Binder design against a bacterial plasmid stabilization protein

The target is a bacterial plasmid stabilization protein, or possibly one domain of it, and the binder is a helical miniprotein of 94 residues. All structures and binding effects described here are computed, and none has been measured.

Target sequence: MNSAKFDPEAQAEFLSAVMYYEKCQEGLGRRFRLLVESAVQKIVESPFIYRTLKAPFRRYLLPKFPYSIIYSIEPDHIRIIAVAHNKRKPGYWSNRFQNLQKSSDK

Starting binder: EEEELEELIDLIIKLINSFAEKKGLPELDAEEFKDDIKEAKEYEGLNLSTIYHIGKQQMYDIAEDDPESEDEFDEVMYELLEDNGLSEIYDFEQ

Here is the predicted structure of the unmutated complex.
Amino acid sequence: MNSAKFDPEAQAEFLSAVMYYEKCQEGLGRRFRLLVESAVQKIVESPFIYRTLKAPFRRYLLPKFPYSIIYSIEPDHIRIIAVAHNKRKPGYWSNRFQNLQKSSDK
Amino acid sequence: EEEELEELIDLIIKLINSFAEKKGLPELDAEEFKDDIKEAKEYEGLNLSTIYHIGKQQMYDIAEDDPESEDEFDEVMYELLEDNGLSEIYDFEQ
């Protein structure tokens, strides 16, 4: 079974969206969080079935919320690159893949 | 089994295009859908659950973040599965 690891920026996007939705309506942030967690589990279970945008990036489109999970398949885990609002510029997260090389030096 | 899965692929394409026409939404790119399925077959094998989930992702993309269209599509897709005796398909989360 593969595990998932969030890039720092993806984790920040996830938490920010959860907080945003909870401020909009009590319990809405929890619903968003649960859908993201369910999506990540589905990605881990079947990582190759979801749309390839441009190698190595794949996209899982979240139901009910205007967000997508951008991920890549690493040798021993699923890397969550972005929790991206669908209205943001396509590919704004693409430099994060290269920044991983700098982070892995730490 | 592969012939039955290919029939499901064609049914899903027709279903999505009929739904999109009714709602005034863009047509499914059938070549991209089939390419996604071909890639999934190469890595994970081909089964009903795989085809179903790829189809749902395509329909959500066409619906362009419209929850009402997503709900209507989920209902129509469920009816398609029942009508074709495929109710055993993976359904524990929506």
């Amino acid at each position: 079974m593969n595990s998932a690891k969030f890039d720092p920026e993806a984790q920040a996007e996830f938490l920010s969206a959860v907080m945003y939705y909870e401020k909009c309506q009590e319990g809405l942030g929890r619903r968003f969080r649960l859908l993201v967690e369910s999506a990540v589990q589905k990605i881990v279970e079947s990582p190759f079935i979801y749309r390839t945008l441009k190698a190595p990036f794949r996209r899982y489109l979240l139901p009910k919320f205007p967000y997508s999970i951008i991920y890549s398949i690493e040798p021993d885990h699923i890397r969550i690159i972005a929790v991206a609002h669908n209205k943001r510029k396509p590919g704004y997260w693409s430099n994060r893949f290269q920044n991983l090389q700098k982070s892995s030096d730490k | 089994e592969e012939e039955e899965l290919e029939e499901l692929i064609d049914l899903i394409i027709k279903l999505i295009n009929s739904f999109a026409e009714k709602k005034g939404l863009p047509e499914l790119d059938a070549e991209e859908f089939k390419d996604d399925i071909k890639e999934a077959k190469e890595y994970e094998g081909l089964n009903l659950s795989t085809i179903y989930h790829i189809g749902k992702q395509q329909m959500y993309d066409i619906a362009e973040d419209d929850p009402e269209s997503e709900d209507e599509f989920d209902e129509v897709m469920y009816e398609l599965l029942e009508d074709n005796g495929l109710s055993e398909i993976y359904d524990f989360e929506q």

The site centers on a target loop from Ser46 to Thr52, which displays the nonpolar Phe48 and Ile49 alongside Tyr50 and Arg51. It extends over a neighboring helix, a strand carrying Arg58 to Leu61, and loops containing Pro63, Lys64 and Asn86. Every mutation is in the binder, and each variant is made from and compared with the current lead, initially the starting binder.

1. Does His53Glu weaken the binder's hold on the target? No, the predicted hold becomes far firmer. His53, in the binder's third helix, only grazes target Ile49 and Tyr50. Glutamate rests against both, hydrogen-bonds to Tyr50 and forms a salt bridge with target Lys42. In this setting, those contacts probably outweigh the new closeness of binder Lys56 to the like-charged Lys42. The variant becomes the current lead.

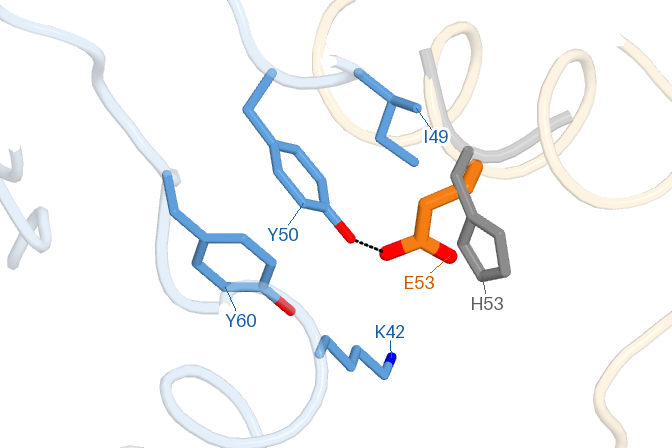
His53Glu near target Lys42, Ile49, Tyr50 and Tyr60, with the old side chain gray, the new one orange and target residues blue. These views use one predicted model apiece and draw its polar contacts as dashes; the discussion ignores those that don't recur across predictions.

2. Does the binder bind better with Thr50Phe + Asp61Glu? Yes, predicted binding is better. In the third helix, Thr50 touches target Ile49, while the larger phenylalanine also covers Ser46. Glu61 gives up the aspartate's salt bridge to target Arg59 and makes only glancing contacts, but binder Asp74 gains a bridge to target Lys64. Broader coverage of the loop may help, though neither mutation is tested alone. Both are carried forward.

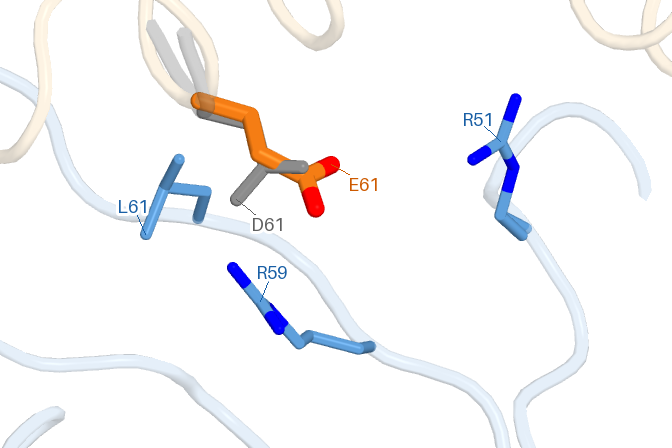
Asp61Glu beside target Arg51, Arg59 and Leu61.

3. Does Glu39Met + Tyr43Phe tend to improve or spoil binding? It is predicted to spoil it. In the second helix, Phe43 lies against target Phe48 just as tyrosine does, but uncharged Met39 cannot keep the salt bridge to target Arg58. Binder Glu53 also slips off target Ile49 and Tyr50. These losses seem to outweigh new bridges from binder Glu61 to target Arg51 and Arg59, and the current lead stands.

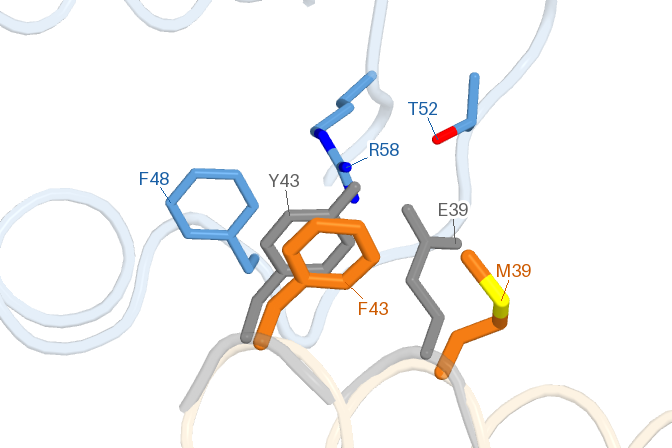
Glu39Met + Tyr43Phe with target Phe48, Thr52 and Arg58.

4. Will Asp65Val let the binder engage the target more strongly? No, less strongly, according to the prediction. Asp65, in the loop after the third helix, touches target Pro66 and hydrogen-bonds to target Asn86. Valine makes no lasting contact, and binder Asp74 loses target Lys64, although binder Glu61 again pairs with the arginines. This polar edge appears to suit aspartate better, and Asp65 stays.

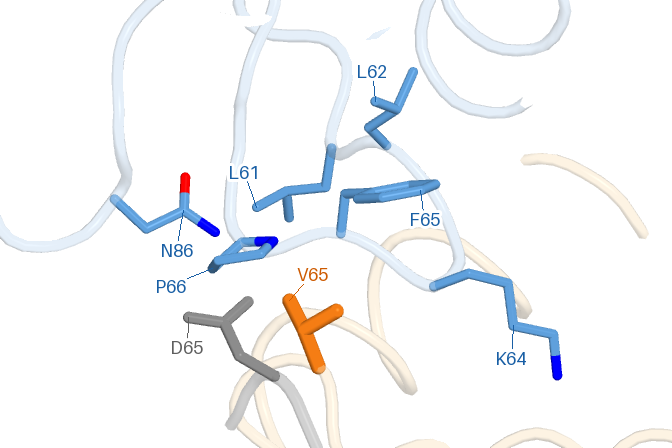
Asp65Val near target Lys64, Phe65, Pro66 and Asn86.

5. Does Ile54Leu + Tyr60Met leave binding unchanged? No, predicted binding falls sharply, and no reliable bound arrangement emerges. In the current lead's third helix, Ile54 sits against target Ile49, and Tyr60 covers target Leu61 and Pro63. Both replacements are hydrophobic, so shape may matter at one or both positions, but there are no trustworthy new contacts to inspect. Neither is kept.

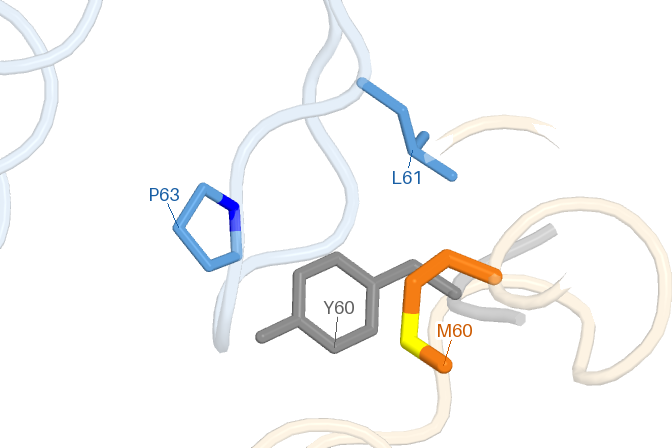
Tyr60Met beside target Leu61 and Pro63.

6. Does Asp36Ala + Ala40Gly loosen the binder's hold? Yes, the predicted hold is greatly reduced, with the binder's placement left uncertain. In the current lead's second helix, Asp36 pairs with target Arg51 and Ala40 touches target Ile49. The mutations remove the charge and the methyl group responsible, and glycine can also destabilize a helix. Any of these could contribute, and the variant is dropped.

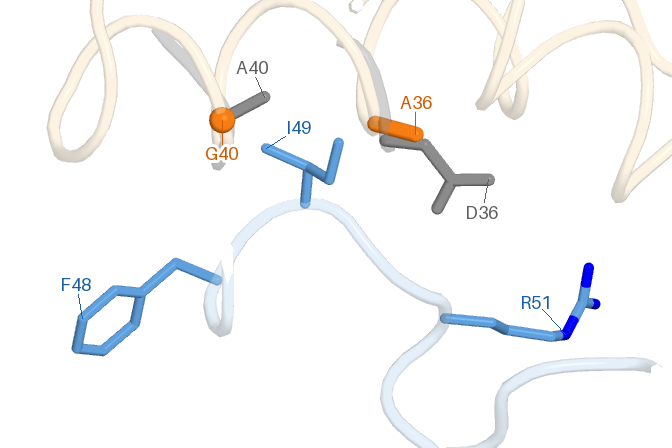
Asp36Ala + Ala40Gly with target Phe48, Ile49 and Arg51.

7. Is binding better with Glu32Tyr + Phe50Trp + Asp65Val + Glu70Tyr? No, it is predicted to be far worse. Tyr32 still touches target Arg51 but forms no salt bridge, Trp50 keeps target Ile49 but loses Ser46, and Val65 keeps target Pro66 but loses Asn86. In the fourth helix, Tyr70 leans on target Pro63 and Lys64 without the glutamate's hydrogen bond to the Lys64 backbone. Added bulk seems a poor substitute for polar pairing, though no single mutation can be blamed. None is retained.

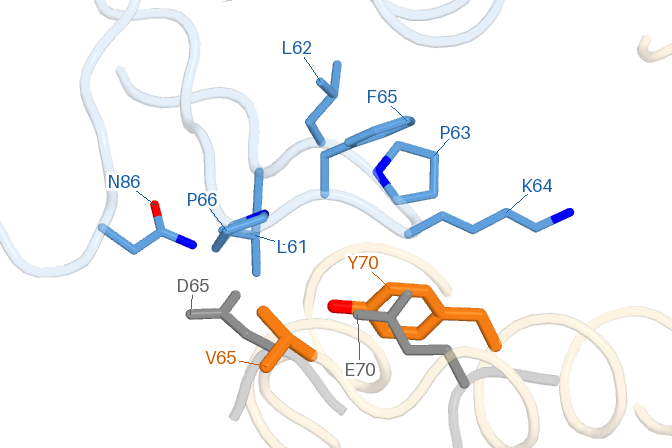
Asp65Val + Glu70Tyr near target Pro63, Lys64, Pro66 and Asn86.

8. Does Glu32Arg + Glu39Val + Ile54Arg + Asp74Glu help or harm binding? It is predicted to harm it severely, leaving no dependable model of the complex. In the current lead, Glu32, Glu39 and Asp74 pair with target Arg51, Arg58 and Lys64, respectively. Arg32 would face a like charge, Val39 has no charge to offer, and Arg54 would bring one to nonpolar target Ile49. Each is a plausible cause, and the current lead is unchanged.

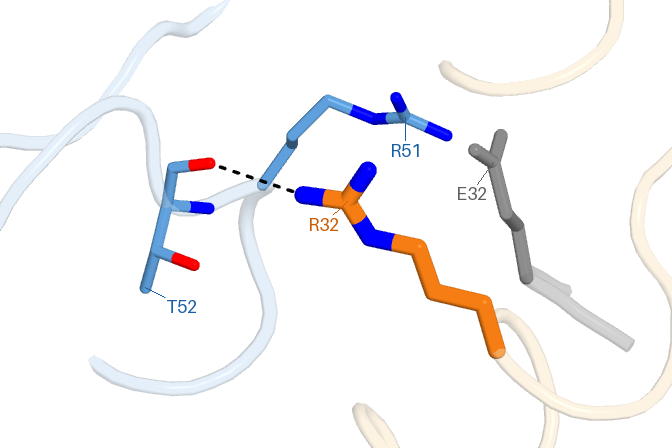
Glu32Arg beside target Arg51 and Thr52.

9. Will Glu53His + Gln58His make the binder engage more strongly? No, the modelled engagement is weaker. His53 loses the glutamate's links to target Lys42 and Tyr50 and merely brushes Ile49. Farther along the third helix, His58 touches target Arg51 without the glutamine's hydrogen bond. The result agrees with the first variant, although either histidine may contribute, and neither is adopted.

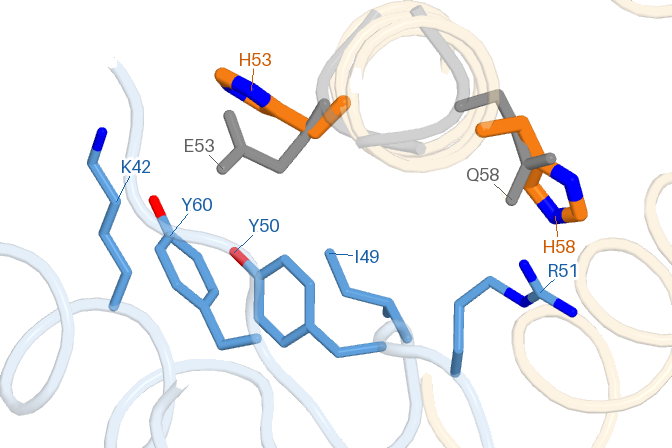
Glu53His + Gln58His with target Lys42, Ile49, Tyr50 and Arg51.

10. Does binding stay the same with Glu32Ser + Ala40Ile? No, predicted binding goes down a long way. Ser32 offers target Arg51 a hydrogen bond in place of a salt bridge. Ile40 contacts target Ile49 as alanine does, but its bulk may fit poorly there. Binder Lys56 no longer lies close to target Lys42, which apparently cannot compensate. The variant is set aside.

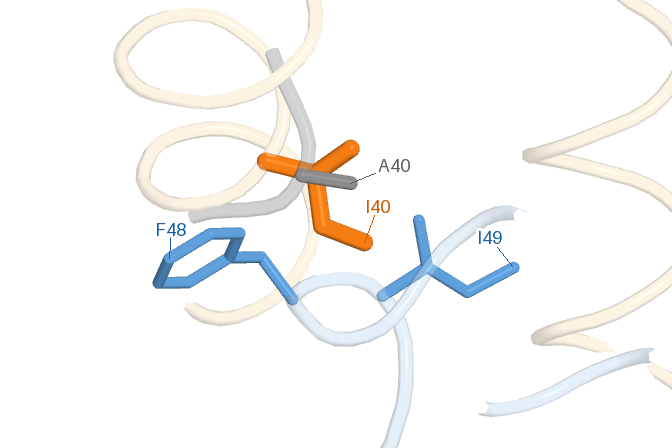
Ala40Ile beside target Phe48 and Ile49.

11. Does Glu53Val + Asp71Trp reduce the binder's grip? Yes, the predicted grip is far weaker, and the binder finds no convincing position. Valine cannot reproduce Glu53's polar links to target Lys42 and Tyr50. Tryptophan, in the fourth helix, cannot replace Asp71's salt bridge to target Lys64. Putting hydrophobic groups at these polar spots may be the problem, and both mutations are discarded.

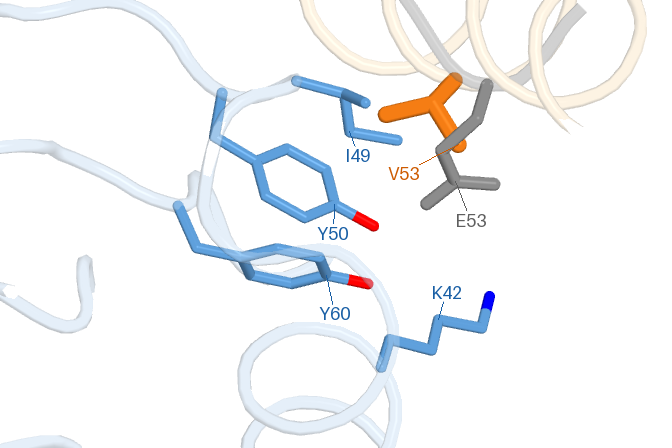
Glu53Val, laid onto the earlier design's pose, with target Lys42, Ile49, Tyr50 and Tyr60.

12. Does the binder do better with Glu44Gln + Phe50Asn? No, predicted binding is about the same. At the end of the second helix, Gln44 keeps the glutamate's contacts with target Ser46, Phe48 and Ile49, including a hydrogen bond to the Phe48 backbone. The smaller Asn50 retains target Ile49 but loses Ser46. The mutations could both be neutral or could offset each other. The current lead remains.

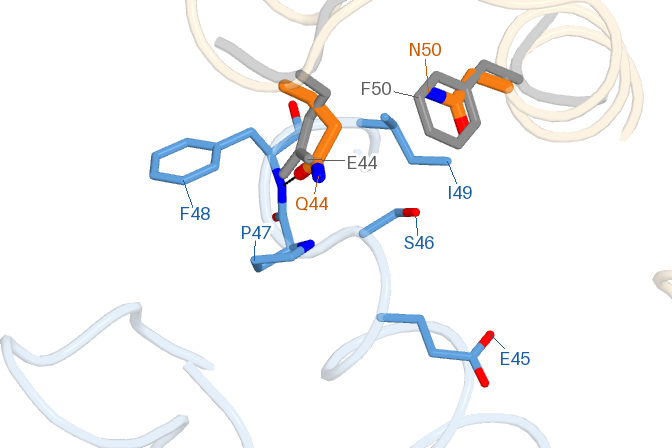
Glu44Gln + Phe50Asn along target Glu45 to Ile49.

13. Does Glu53Gln + Ile54Lys tend to improve or spoil binding? It is predicted to spoil it badly, with no credible bound arrangement. Gln53 removes the charge that pairs with target Lys42, and Lys54 places a charge where isoleucine meets target Ile49. Position 54 is a suspect, since its earlier replacements also accompany an uncertain placement, but it is not isolated here. The pair is not kept.

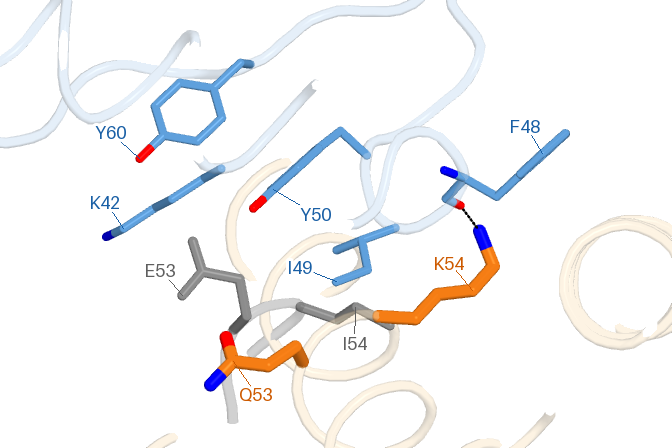
Glu53Gln + Ile54Lys near target Lys42, Phe48, Ile49 and Tyr50.

14. Will Glu39Leu + Glu44Tyr let the binder engage more strongly? No, much less strongly in the prediction. Leu39 loses the bridge to target Arg58, while Tyr44 preserves the glutamate's contacts with the target loop. Binder Glu53 pulls away from target Ile49 and Tyr50, as it does alongside Met39. The missing bridge and the bulkier ring could both matter, and the current lead stays.

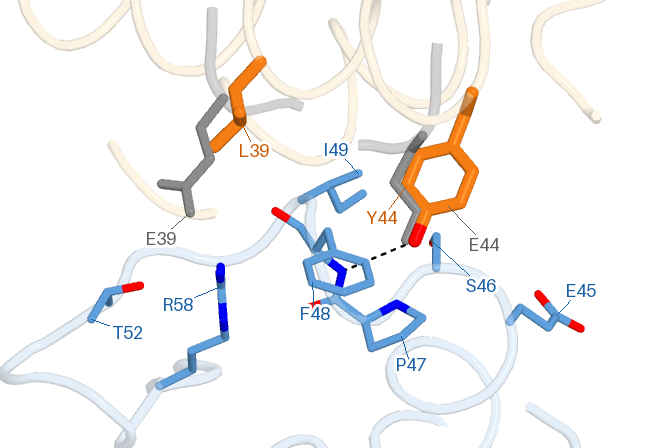
Glu39Leu + Glu44Tyr with target Ser46, Phe48, Ile49 and Arg58.

15. Does Glu64Ile + Glu93Asp leave binding unchanged? No, predicted binding goes up. Binder Glu64, in the loop after the third helix, has no regular partner, whereas isoleucine rests against target Asn86. Near the binder's end, Asp93 loses a faint contact with target Lys42. Binder Asp65 gives up target Pro66 and its Asn86 hydrogen bond, while binder Glu61 bridges to target Arg51 and Arg59. Those bridges also occur in poorer variants, so the new packing may be the more useful change. Both mutations enter the current lead.

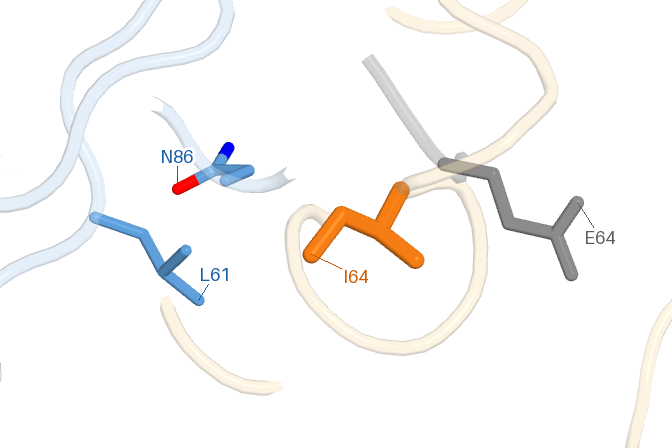
Glu64Ile beside target Leu61 and Asn86.

16. Does Ile37Val + Glu44Gln + Glu53Gln + Phe92His weaken the hold? No, the predicted hold becomes firmer. Positions 37, in the second helix, and 92, in the tail, make no sustained target contact before or after. Gln44 keeps the same partners, Gln53 only skims target Lys42, Ile49 and Tyr50, and binder Asp93 gains a hydrogen bond to target Ser38. These contacts do not readily explain the gain. All four mutations are carried forward.

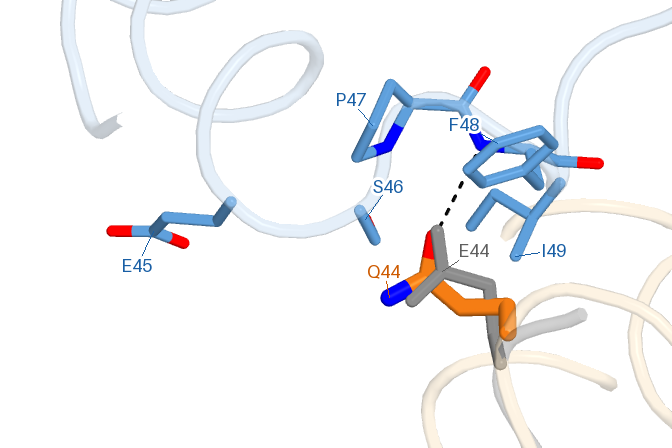
Glu44Gln along target Glu45 to Ile49.

17. Does the binder bind better with Gln44Glu? No, predicted binding is far worse. The local contacts are unchanged, but in the binder's tail Asp91 loses a salt bridge to target Lys42 and Asp93 loses its bond to target Ser38. A negative charge may be costly against this largely nonpolar loop, near target Glu45. This single change shows that the current lead favors Gln44, whose benefit Asn50 may have masked earlier. Glutamine stays.

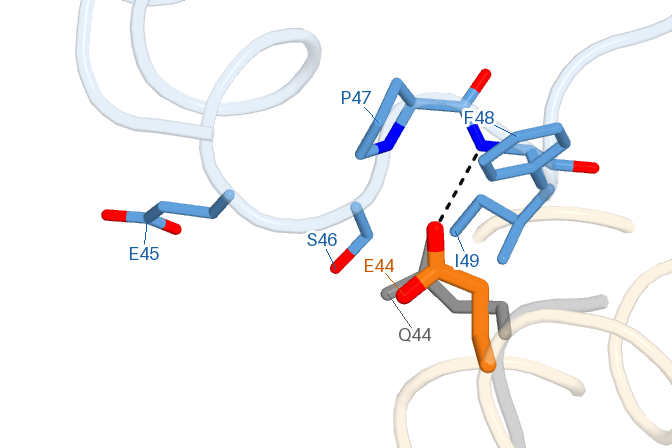
Gln44Glu beside target Glu45, Ser46, Phe48 and Ile49.

18. Does Gln53Glu improve or spoil binding? It is predicted to spoil it. Glutamate regains the salt bridge to target Lys42, the contact with Ile49 and the hydrogen bond to Tyr50, yet binder Asp65 loses a bridge to target Lys87. With binder Asp91 already serving Lys42 in the current lead, another acid may add little, though the contacts do not settle the cause. Gln53 is retained.

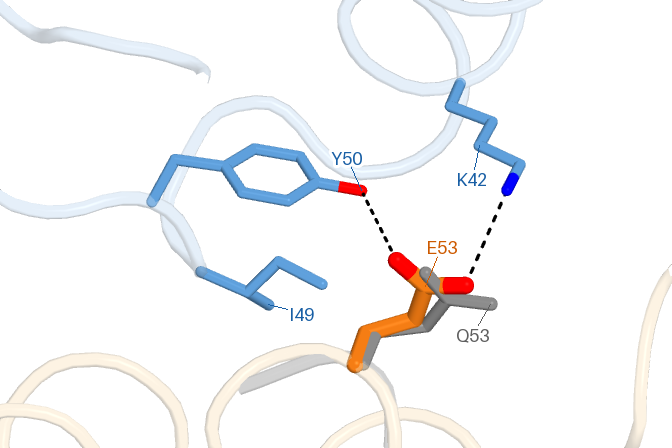
Gln53Glu near target Lys42, Ile49 and Tyr50.

The best design overall is variant 16, which has a confidently modelled interface and is predicted to bind far better than the start. Its net changes are Ile37Val + Glu44Gln + Thr50Phe + His53Gln + Asp61Glu + Glu64Ile + Phe92His + Glu93Asp.

Final binder: EEEELEELIDLIIKLINSFAEKKGLPELDAEEFKDDVKEAKEYQGLNLSFIYQIGKQQMYEIAIDDPESEDEFDEVMYELLEDNGLSEIYDHDQ

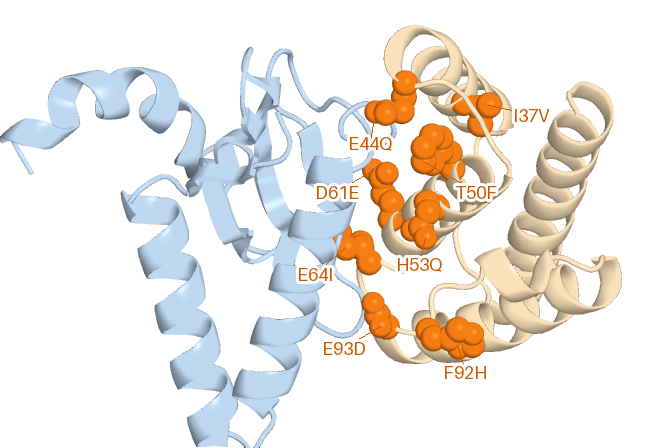
The whole final complex, with the target pale blue, the binder pale orange and side chains that differ from the start as orange spheres.

The predictions favor a close-fitting, uncharged surface against target Phe48 and Ile49, supplied by binder Ala40, Tyr43, Gln44, Phe50 and Ile54. Beside it, binder Gln57 hydrogen-bonds to the backbone of target Leu61, binder Tyr60 covers target Leu61 and Pro63, and binder Ile64 meets target Asn86.

Around this center, they favor acids facing the target's basic residues: binder Glu32 and Asp36 at Arg51, Glu39 at Arg58, Glu61 at Arg51 and Arg59, Asp71 at Lys64, Asp65 at Lys87 and Asp91 at Lys42. Binder Gln58, Glu70 and Asp93 add hydrogen bonds. Position 53 depends on its surroundings, with glutamate preferred over histidine early on and glutamine over glutamate in the final design.

The predictions argue against glutamate at binder position 44 in the final design and valine at 65. Replacing Ile54, resizing Ala40 or trading the arginine-facing acids for uncharged or basic residues also looks risky, although that evidence comes from combined mutations. An extra salt bridge does not by itself ensure better predicted binding.